The target was the ribosomal protein eL8/eL30/eS12/Gadd45 domain-containing protein.

Target sequence: MAPQKKTKKDANSINSKLALVMKSGKVTLGYKSTLKSLRSGKAKLIIIAGNTPPLRKSELEYYSMLSKAPIHHFSGNNIELGTACGKLFRCSTMAILDAGDSDILSDQQA

Starting minibinder sequence: SPNLPKPERLRRALREMEADFAEQEPGFRAFIDDFLRGMGKSKGERAVEVDKAIAFIYNYLRRLVISQFQ

Co-folded model of the target and the binder:
């Protein structure tokens, strides 16, 4: 049987939407810069790698609630998230400041 | 120990989380206060909000521990 065309990283996946944000939008990578963007109200979406320690997750959930910036819990680890952003380094926490041409912000709602 | 019954393992995990949280709580308070100051919150606002944040973080961690035994 031929494998299904659909993979875990298909064209409408979070990875594809992130790639478009990286091309046409604005992001900040890293915990400290993400916090700065939350404090200033510039963050539109927070993305957290799946291997983020529980304390860090709880803090980000609290800051997200205050800043009204939703969180997407990325299914992959910090290596996979870094790769999804087109980077050669790990990324555990990031913020989308401007989605550009991506529909990433509209899809994270229900 | 890993040989304990599931309810006892959960109770042990919760006690360990609570002990770790208590040791770290002063640092959490200071960090959260700094974050709120960066948002422009006043001293009175920060005092109230830090207490709420500590409760939120504790409950979040508690739920995560419990979920490991679902």
């Amino acid at each position: 049987m031929a494998p299904q065309k659909k993979t875990k990283k298909d064209a409408n996946s979070i990875n594809s939407k992130l790639a478009l944000v990286m091309k046409s939008g604005k992001v900040t990578l890293g915990y400290k810069s993400t916090l700065k963007s939350l404090r200033s109200g510039k963050a539109k979406l927070i993305i957290i790698a799946g291997n983020t320690p529980p304390l860090r997750k709880s803090e980000l959930e609290y800051y997200s609630m205050l800043s009204k910036a939703p969180i997407h819990h990325f299914s992959g680890n910090n290596i996979e998230l870094g790769t999804a952003c087109g980077k050669l380094f790990r990324c555990s926490t990031m913020a989308i400041l401007d989605a550009g041409d991506s529909d990433i912000l509209s899809d994270q709602q229900a | 120990s890993p040989n304990l019954p599931k309810p006892e393992r959960l109770r042990r995990a919760l006690r360990e989380m609570e002990a770790d949280f208590a040791e770290q709580e002063p640092g959490f308070r200071a960090f959260i206060d700094d974050f709120l100051r960066g948002m422009g919150k006043s001293k009175g606002e920060r005092a109230v909000e830090v207490d709420k944040a500590i409760a939120f973080i504790y409950n979040y961690l508690r739920r995560l521990v419990i979920s490991q035994f679902q």

All structures and binding effects described here were predicted computationally, and none was measured in an experiment.

## Round 1: Phe35Glu

Phe35, in helix 1 of the binder, was replaced with glutamate. In the starting design, which served as the first reference, its ring lay against target Leu38, Arg39, Tyr63 and Leu66. By the model, the variant was less likely to bind, and it was set aside. It could not be placed reliably on the target. Despite the nearby arginine, this largely nonpolar patch probably suited a carboxylate poorly.

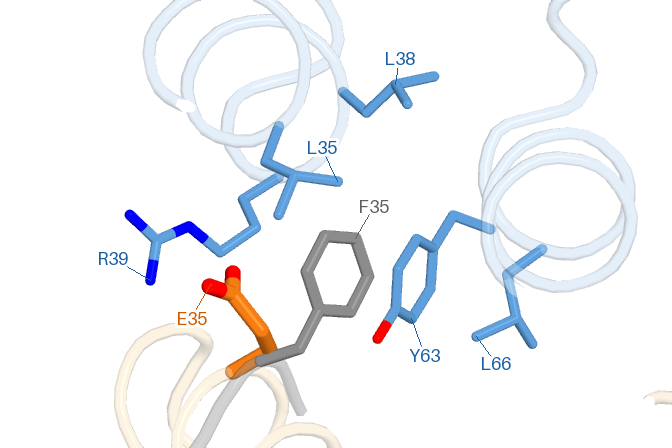
Phe35Glu is overlaid on the reference pose beside target Leu35, Leu38, Arg39, Tyr63 and Leu66, with the old side chain in gray, the new one in orange and target residues in blue. Here and below, any dashes link polar atoms that lie close in one sampled model; only those that persist from model to model count as bonds in the text.

## Round 2: Phe35Gln

Glutamine was substituted for the same Phe35, facing the same target patch. This variant was also predicted to be less likely to bind, and phenylalanine stayed. No dependable complex emerged. Since glutamine is neutral, the results suggested that losing the large nonpolar ring mattered even without an added charge.

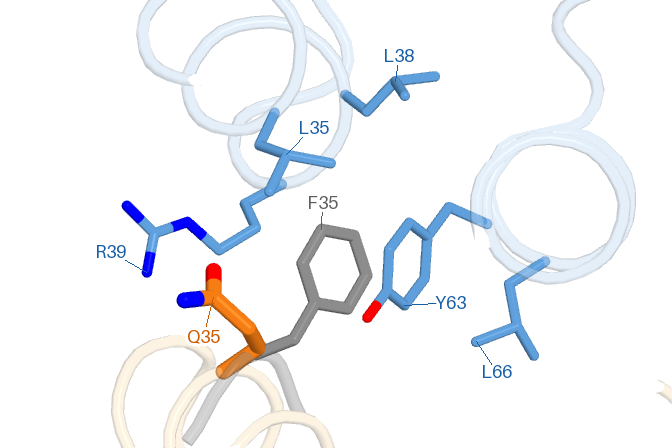
Phe35Gln is overlaid on the reference pose with target Leu35, Leu38, Arg39, Tyr63 and Leu66.

## Round 3: Ile57Arg

In binder helix 2, Ile57, which rested against target Ser58, was changed to arginine. The model rated binding less likely, so the reference stood. The variant's position on the target was uncertain. A long, charged side chain may have been hard to accommodate where the compact isoleucine had fitted.

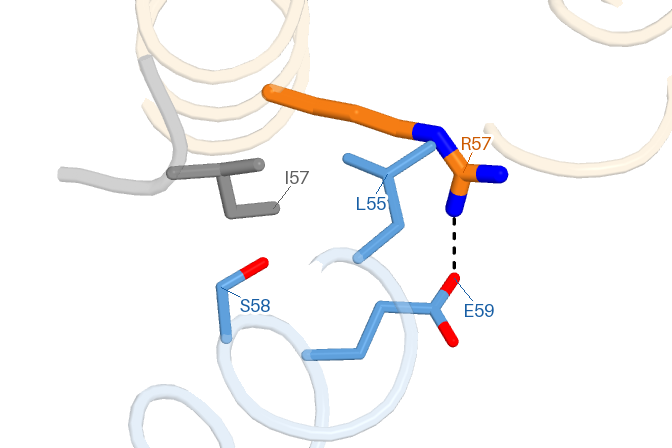
Ile57Arg is shown with target Leu55, Ser58 and Glu59.

## Round 4: Met39Trp

Met39 of binder helix 1 touched target Arg39 and was exchanged for tryptophan. Binding became less likely in the model, and the substitution was dropped. The prediction was too uncertain to assign new contacts. Possibly the rigid indole could not follow the target surface as the flexible methionine had.

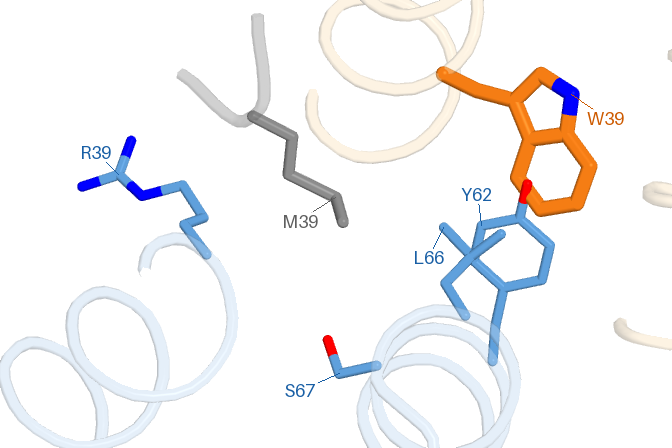
Met39Trp is superimposed on the reference pose near target Arg39, Tyr62, Leu66 and Ser67.

## Round 5: Glu49Leu

Leucine replaced Glu49, a residue of binder helix 2 that lay against target Tyr62 and hydrogen-bonded to it. The variant was more likely to bind, by the model, and became the reference. Leu49 made a backbone hydrogen bond to target Tyr62 but gained no packing partner, so the contacts alone did not explain the result. Removing a charge near target Tyr62 and Leu66 may have lowered the cost of excluding water there.

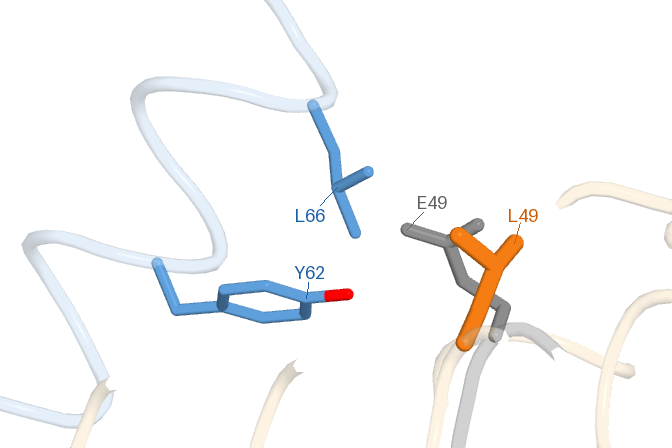
Glu49Leu is shown beside target Tyr62 and Leu66.

## Round 6: Leu61Gln

Further along binder helix 2, Leu61 contacted target Pro54 and Leu55 and was changed to glutamine. The model judged this variant less likely to bind, and leucine was retained. Gln61 kept both contacts and added hydrogen bonds to target Ser58 and the backbone of Pro54, while binder Phe28 reached target Glu59. The new bonds probably did not repay the cost of burying an amide against nonpolar residues.

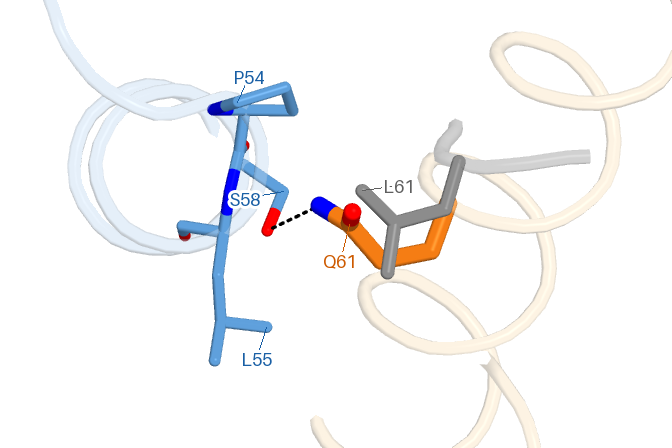
Leu61Gln appears with target Pro54, Leu55 and Ser58.

## Round 7: Leu64Tyr

Leu64, which met target Pro54 from binder helix 2, was replaced with tyrosine. Predicted binding became far more likely, and the substitution was carried forward with Glu49Leu. Tyr64 still lay against target Pro54, and binder Tyr60 now touched that proline too. Aromatic rings pack favorably against proline, so the pair of tyrosines may have enclosed it more effectively.

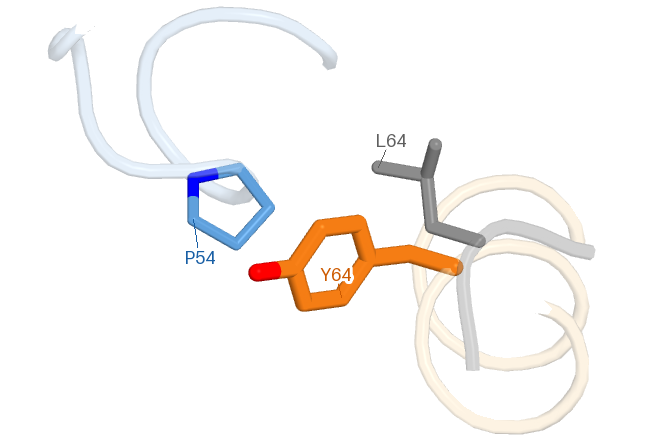
Leu64Tyr is shown next to target Pro54.

## Round 8: Phe35Leu

Binder Phe35, which in this reference contacted target Leu35, Leu38, Arg39 and Tyr63, was changed to leucine. By the model, the resulting design was far less likely to bind, and it was discarded. No reliable binding arrangement was obtained. Together with the glutamate and glutamine variants, this suggested that the site needed the size or flat shape of the ring as well as its nonpolar character.

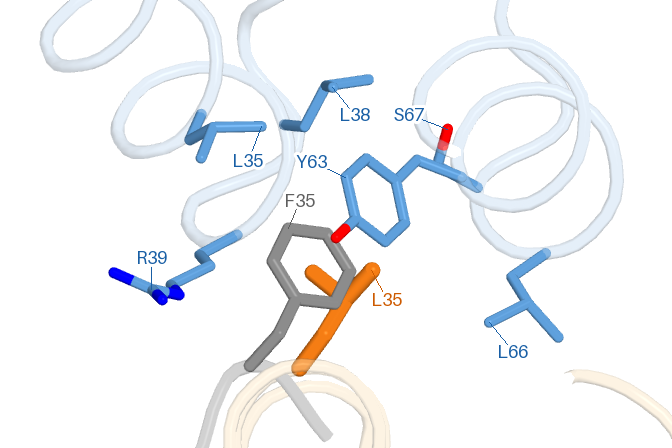
Phe35Leu is drawn among target Leu35, Leu38, Arg39, Tyr63, Leu66 and Ser67.

## Round 9: Met39Leu

Leucine was substituted for binder Met39, then in contact with target Arg39 and Leu66. The modelled likelihood of binding fell sharply, and methionine stayed. Leu39 touched the same two residues, but binder Phe35 lost target Leu35, and binder Tyr60 lost target Pro54. A branched side chain may have shifted the seating of the binder, which, like the tryptophan result, pointed to a preference for a slender, flexible chain.

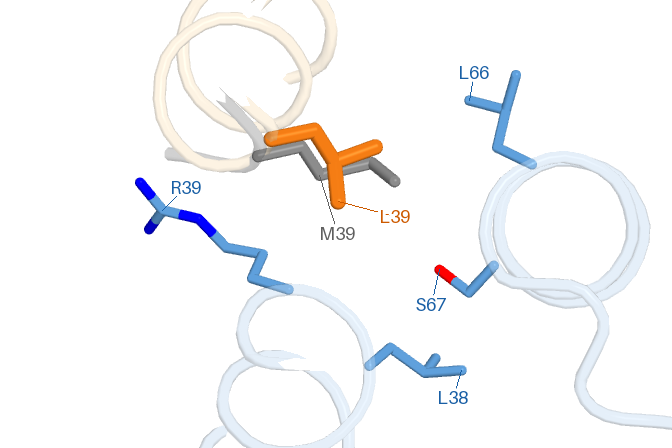
Met39Leu is shown with target Leu38, Arg39, Leu66 and Ser67.

## Round 10: Leu36Met

Leu36 of binder helix 1, which only grazed target Leu66, was exchanged for methionine. The model found the variant less likely to bind, leaving the reference unchanged. Met36 packed against both Tyr62 and Leu66 of the target, so the contacts did not account for the outcome. Leucine may have been better at supporting the binder's own fold.

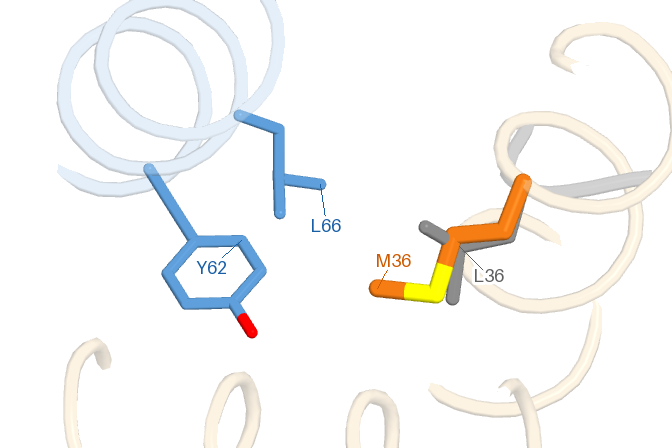
Leu36Met appears beside target Tyr62 and Leu66.

## Round 11: Leu61Val

Binder Leu61, spanning target Pro54 and Leu55, was shortened to valine. Binding was predicted to be less likely, and the substitution was not kept. Val61 retained target Leu55 but no longer reached Pro54, although binder Ile57 gained a contact with target Glu59. The shorter reach of valine, and perhaps its lower helix propensity, offered a plausible explanation.

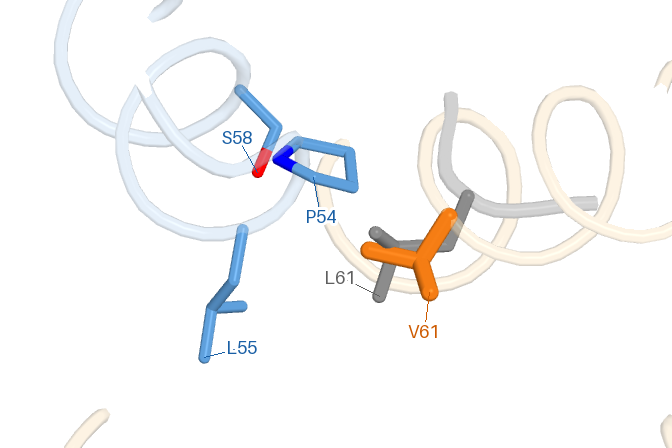
Leu61Val is drawn with target Pro54, Leu55 and Ser58.

## Round 12: Ala53Lys

Ala53 in binder helix 2 sat against target Tyr62 and was replaced with lysine. This made the design far less likely to bind in the model, and alanine was retained. How the variant would meet the target remained unresolved. The small methyl group had probably let the helix approach the tyrosine closely, leaving little room for a long, charged chain.

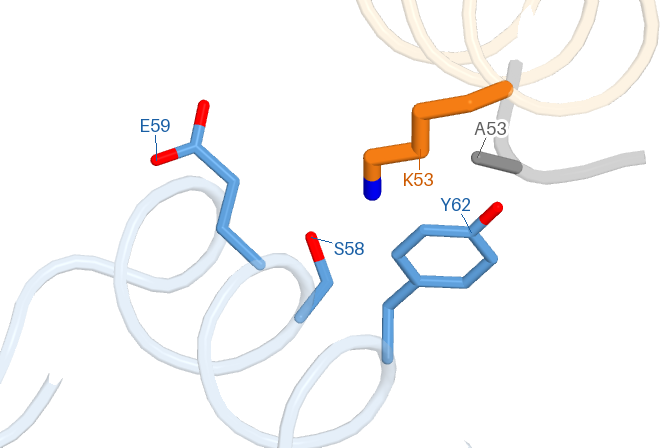
Ala53Lys is shown near target Ser58, Glu59 and Tyr62.

## Round 13: Leu49Phe

Phenylalanine replaced binder Leu49, whose link to target Tyr62 was a backbone hydrogen bond. By the model, the variant was less likely to bind, so leucine remained. Phe49 kept that bond and added nothing, leaving the difference unexplained by contacts. With leucine ranked above both glutamate and phenylalanine, the position appeared to suit a nonpolar side chain of moderate size.

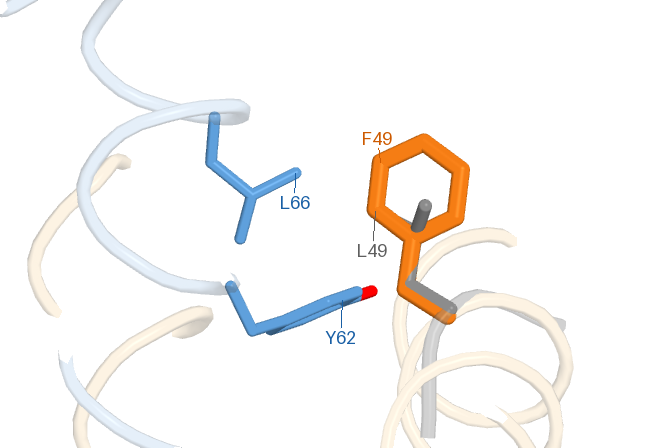
Leu49Phe is drawn beside target Tyr62 and Leu66.

## Round 14: Phe31Arg

Phe31 of binder helix 1, which lay against target Leu35 and Tyr63, was changed to arginine. The model rated this design more likely to bind, and Phe31Arg joined Glu49Leu and Leu64Tyr in the reference. Arg31 gave up both packing contacts and formed a salt bridge with target Glu59. The charge pair was presumably worth more at this position than the packing of the ring.

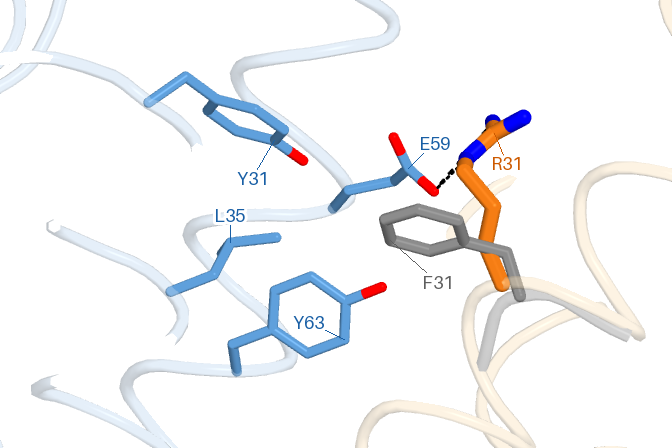
Phe31Arg is shown with target Tyr31, Leu35, Glu59 and Tyr63.

## Round 15: Phe56Ile

Isoleucine was substituted for Phe56, which extended from binder helix 2 across target Glu61, Tyr62 and Met65. Binding was far less likely according to the model, and the ring was kept. Ile56 touched only target Tyr62, and binder Tyr60 lost target Pro54. The smaller, branched side chain apparently could not cover this broad stretch of the target helix.

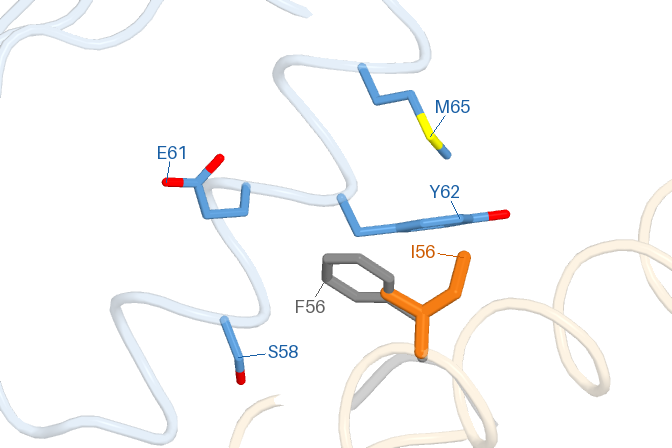
Phe56Ile appears with target Ser58, Glu61, Tyr62 and Met65.

## Round 16: Leu61Ser

Binder Leu61, still against target Pro54 and Leu55, was replaced with serine. The variant was computed to be less likely to bind and was set aside. Ser61 traded both contacts for hydrogen bonds to target Ser58, one involving the backbone. Elsewhere, binder Asp20 and Phe21 reached target Leu55, and binder Phe28 reached target Glu59, while binder Phe35, Met39 and Tyr60 lost target Leu35, Arg39 and Pro54, respectively. Alongside glutamine and valine, serine suggested that this position needed a nonpolar chain long enough to cover both of its target neighbors.

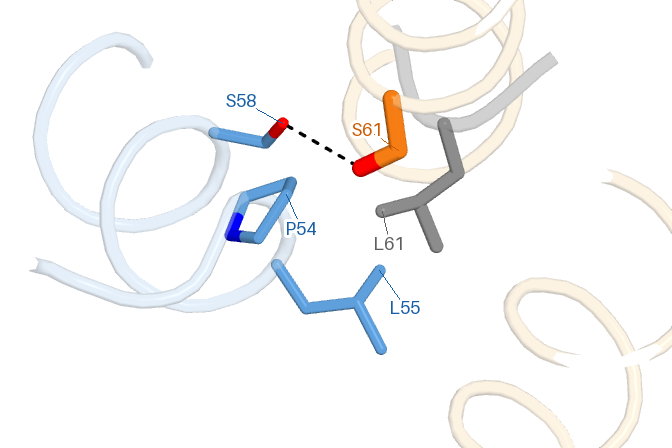
Leu61Ser is shown beside target Pro54, Leu55 and Ser58.

## Round 17: Phe35Leu

Phe35Leu was tested again, now with Arg31 in the binder. The ring still contacted target Leu35, Leu38, Arg39 and Tyr63. Once more the model found binding far less likely, and phenylalanine stayed. This time contacts could be assigned, and the new leucine touched target Arg39, Tyr63 and Leu66 but missed target Leu35 and Leu38.

Binder Gln24 and Phe28 gained target Leu55 and Glu59, respectively, and binder Asp34 formed a salt bridge with target Arg39. Meanwhile, binder Met39 lost that arginine and binder Tyr60 lost target Pro54. The scattered gains seemingly could not make up for an incompletely filled nonpolar patch.

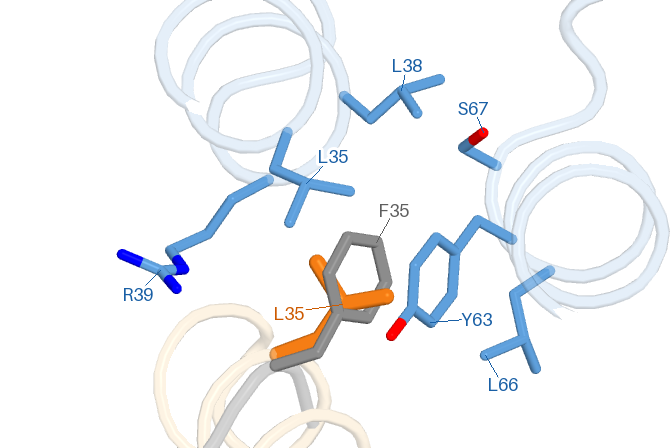
Phe35Leu appears with target Leu35, Leu38, Arg39, Tyr63, Leu66 and Ser67.

## Round 18: Leu36Phe

Binder Leu36, in marginal contact with target Leu66, was exchanged for phenylalanine. The design was less likely to bind, by the model, and was not adopted. Phe36 lay against target Tyr62 and Leu66, while binder Met39 lost its contact with the latter. As with methionine, added contact brought no predicted benefit, perhaps because both replacements disturbed neighboring binder side chains.

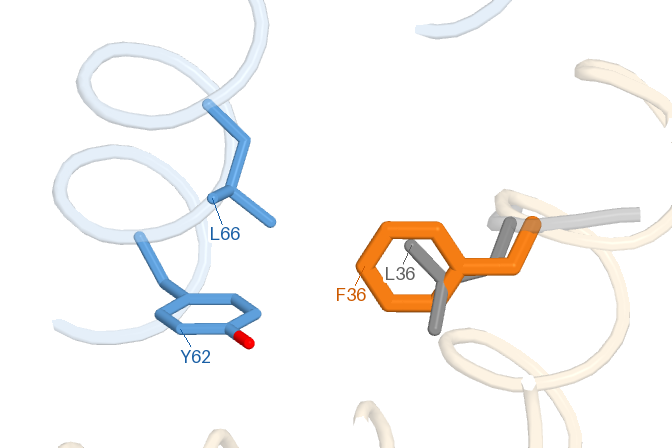
Leu36Phe is drawn next to target Tyr62 and Leu66.

## Final design and predicted preferences

The best design of the series carried Phe31Arg, Glu49Leu and Leu64Tyr. By the model, it was far more likely to bind than the starting design, and its interface was predicted with confidence.

Final sequence: SPNLPKPERLRRALREMEADFAEQEPGFRARIDDFLRGMGKSKGERAVLVDKAIAFIYNYLRRYVISQFQ

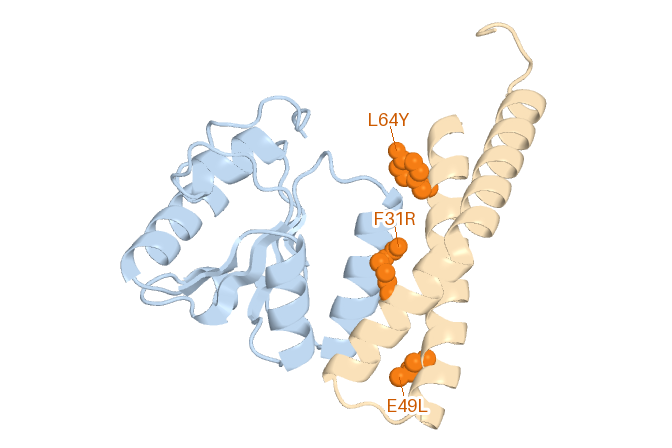
The whole final complex is shown with the target in pale blue, the binder in pale orange and the side chains changed by Phe31Arg, Glu49Leu and Leu64Tyr as orange spheres.

On binder helix 1, the predictions favored an aromatic ring at position 35, covering target Leu35, Leu38, Arg39 and Tyr63, and a flexible methionine at 39 against target Arg39 and Leu66. Arginine was preferred at 31, where it paired with target Glu59. Binder Phe28 and Ile32 touched target Leu55 and Tyr63, respectively, but were not varied.

On binder helix 2, the model favored leucine at 49, a small alanine at 53 and a broad phenylalanine at 56, all around target Tyr62, with isoleucine at 57 against target Ser58. Target Pro54 was best served by binder Tyr60, Leu61 and Tyr64 together, with the leucine also covering target Leu55.

The largest predicted losses came from aliphatic replacements for the binder's rings at 35 and 56, leucine at 39 and lysine at 53. The predictions also disfavored polar or charged residues at 35, 57 and 61, valine at 61, bulky rings at 39 and 49, and longer side chains at 36, even where a substitution added hydrogen bonds or contacts.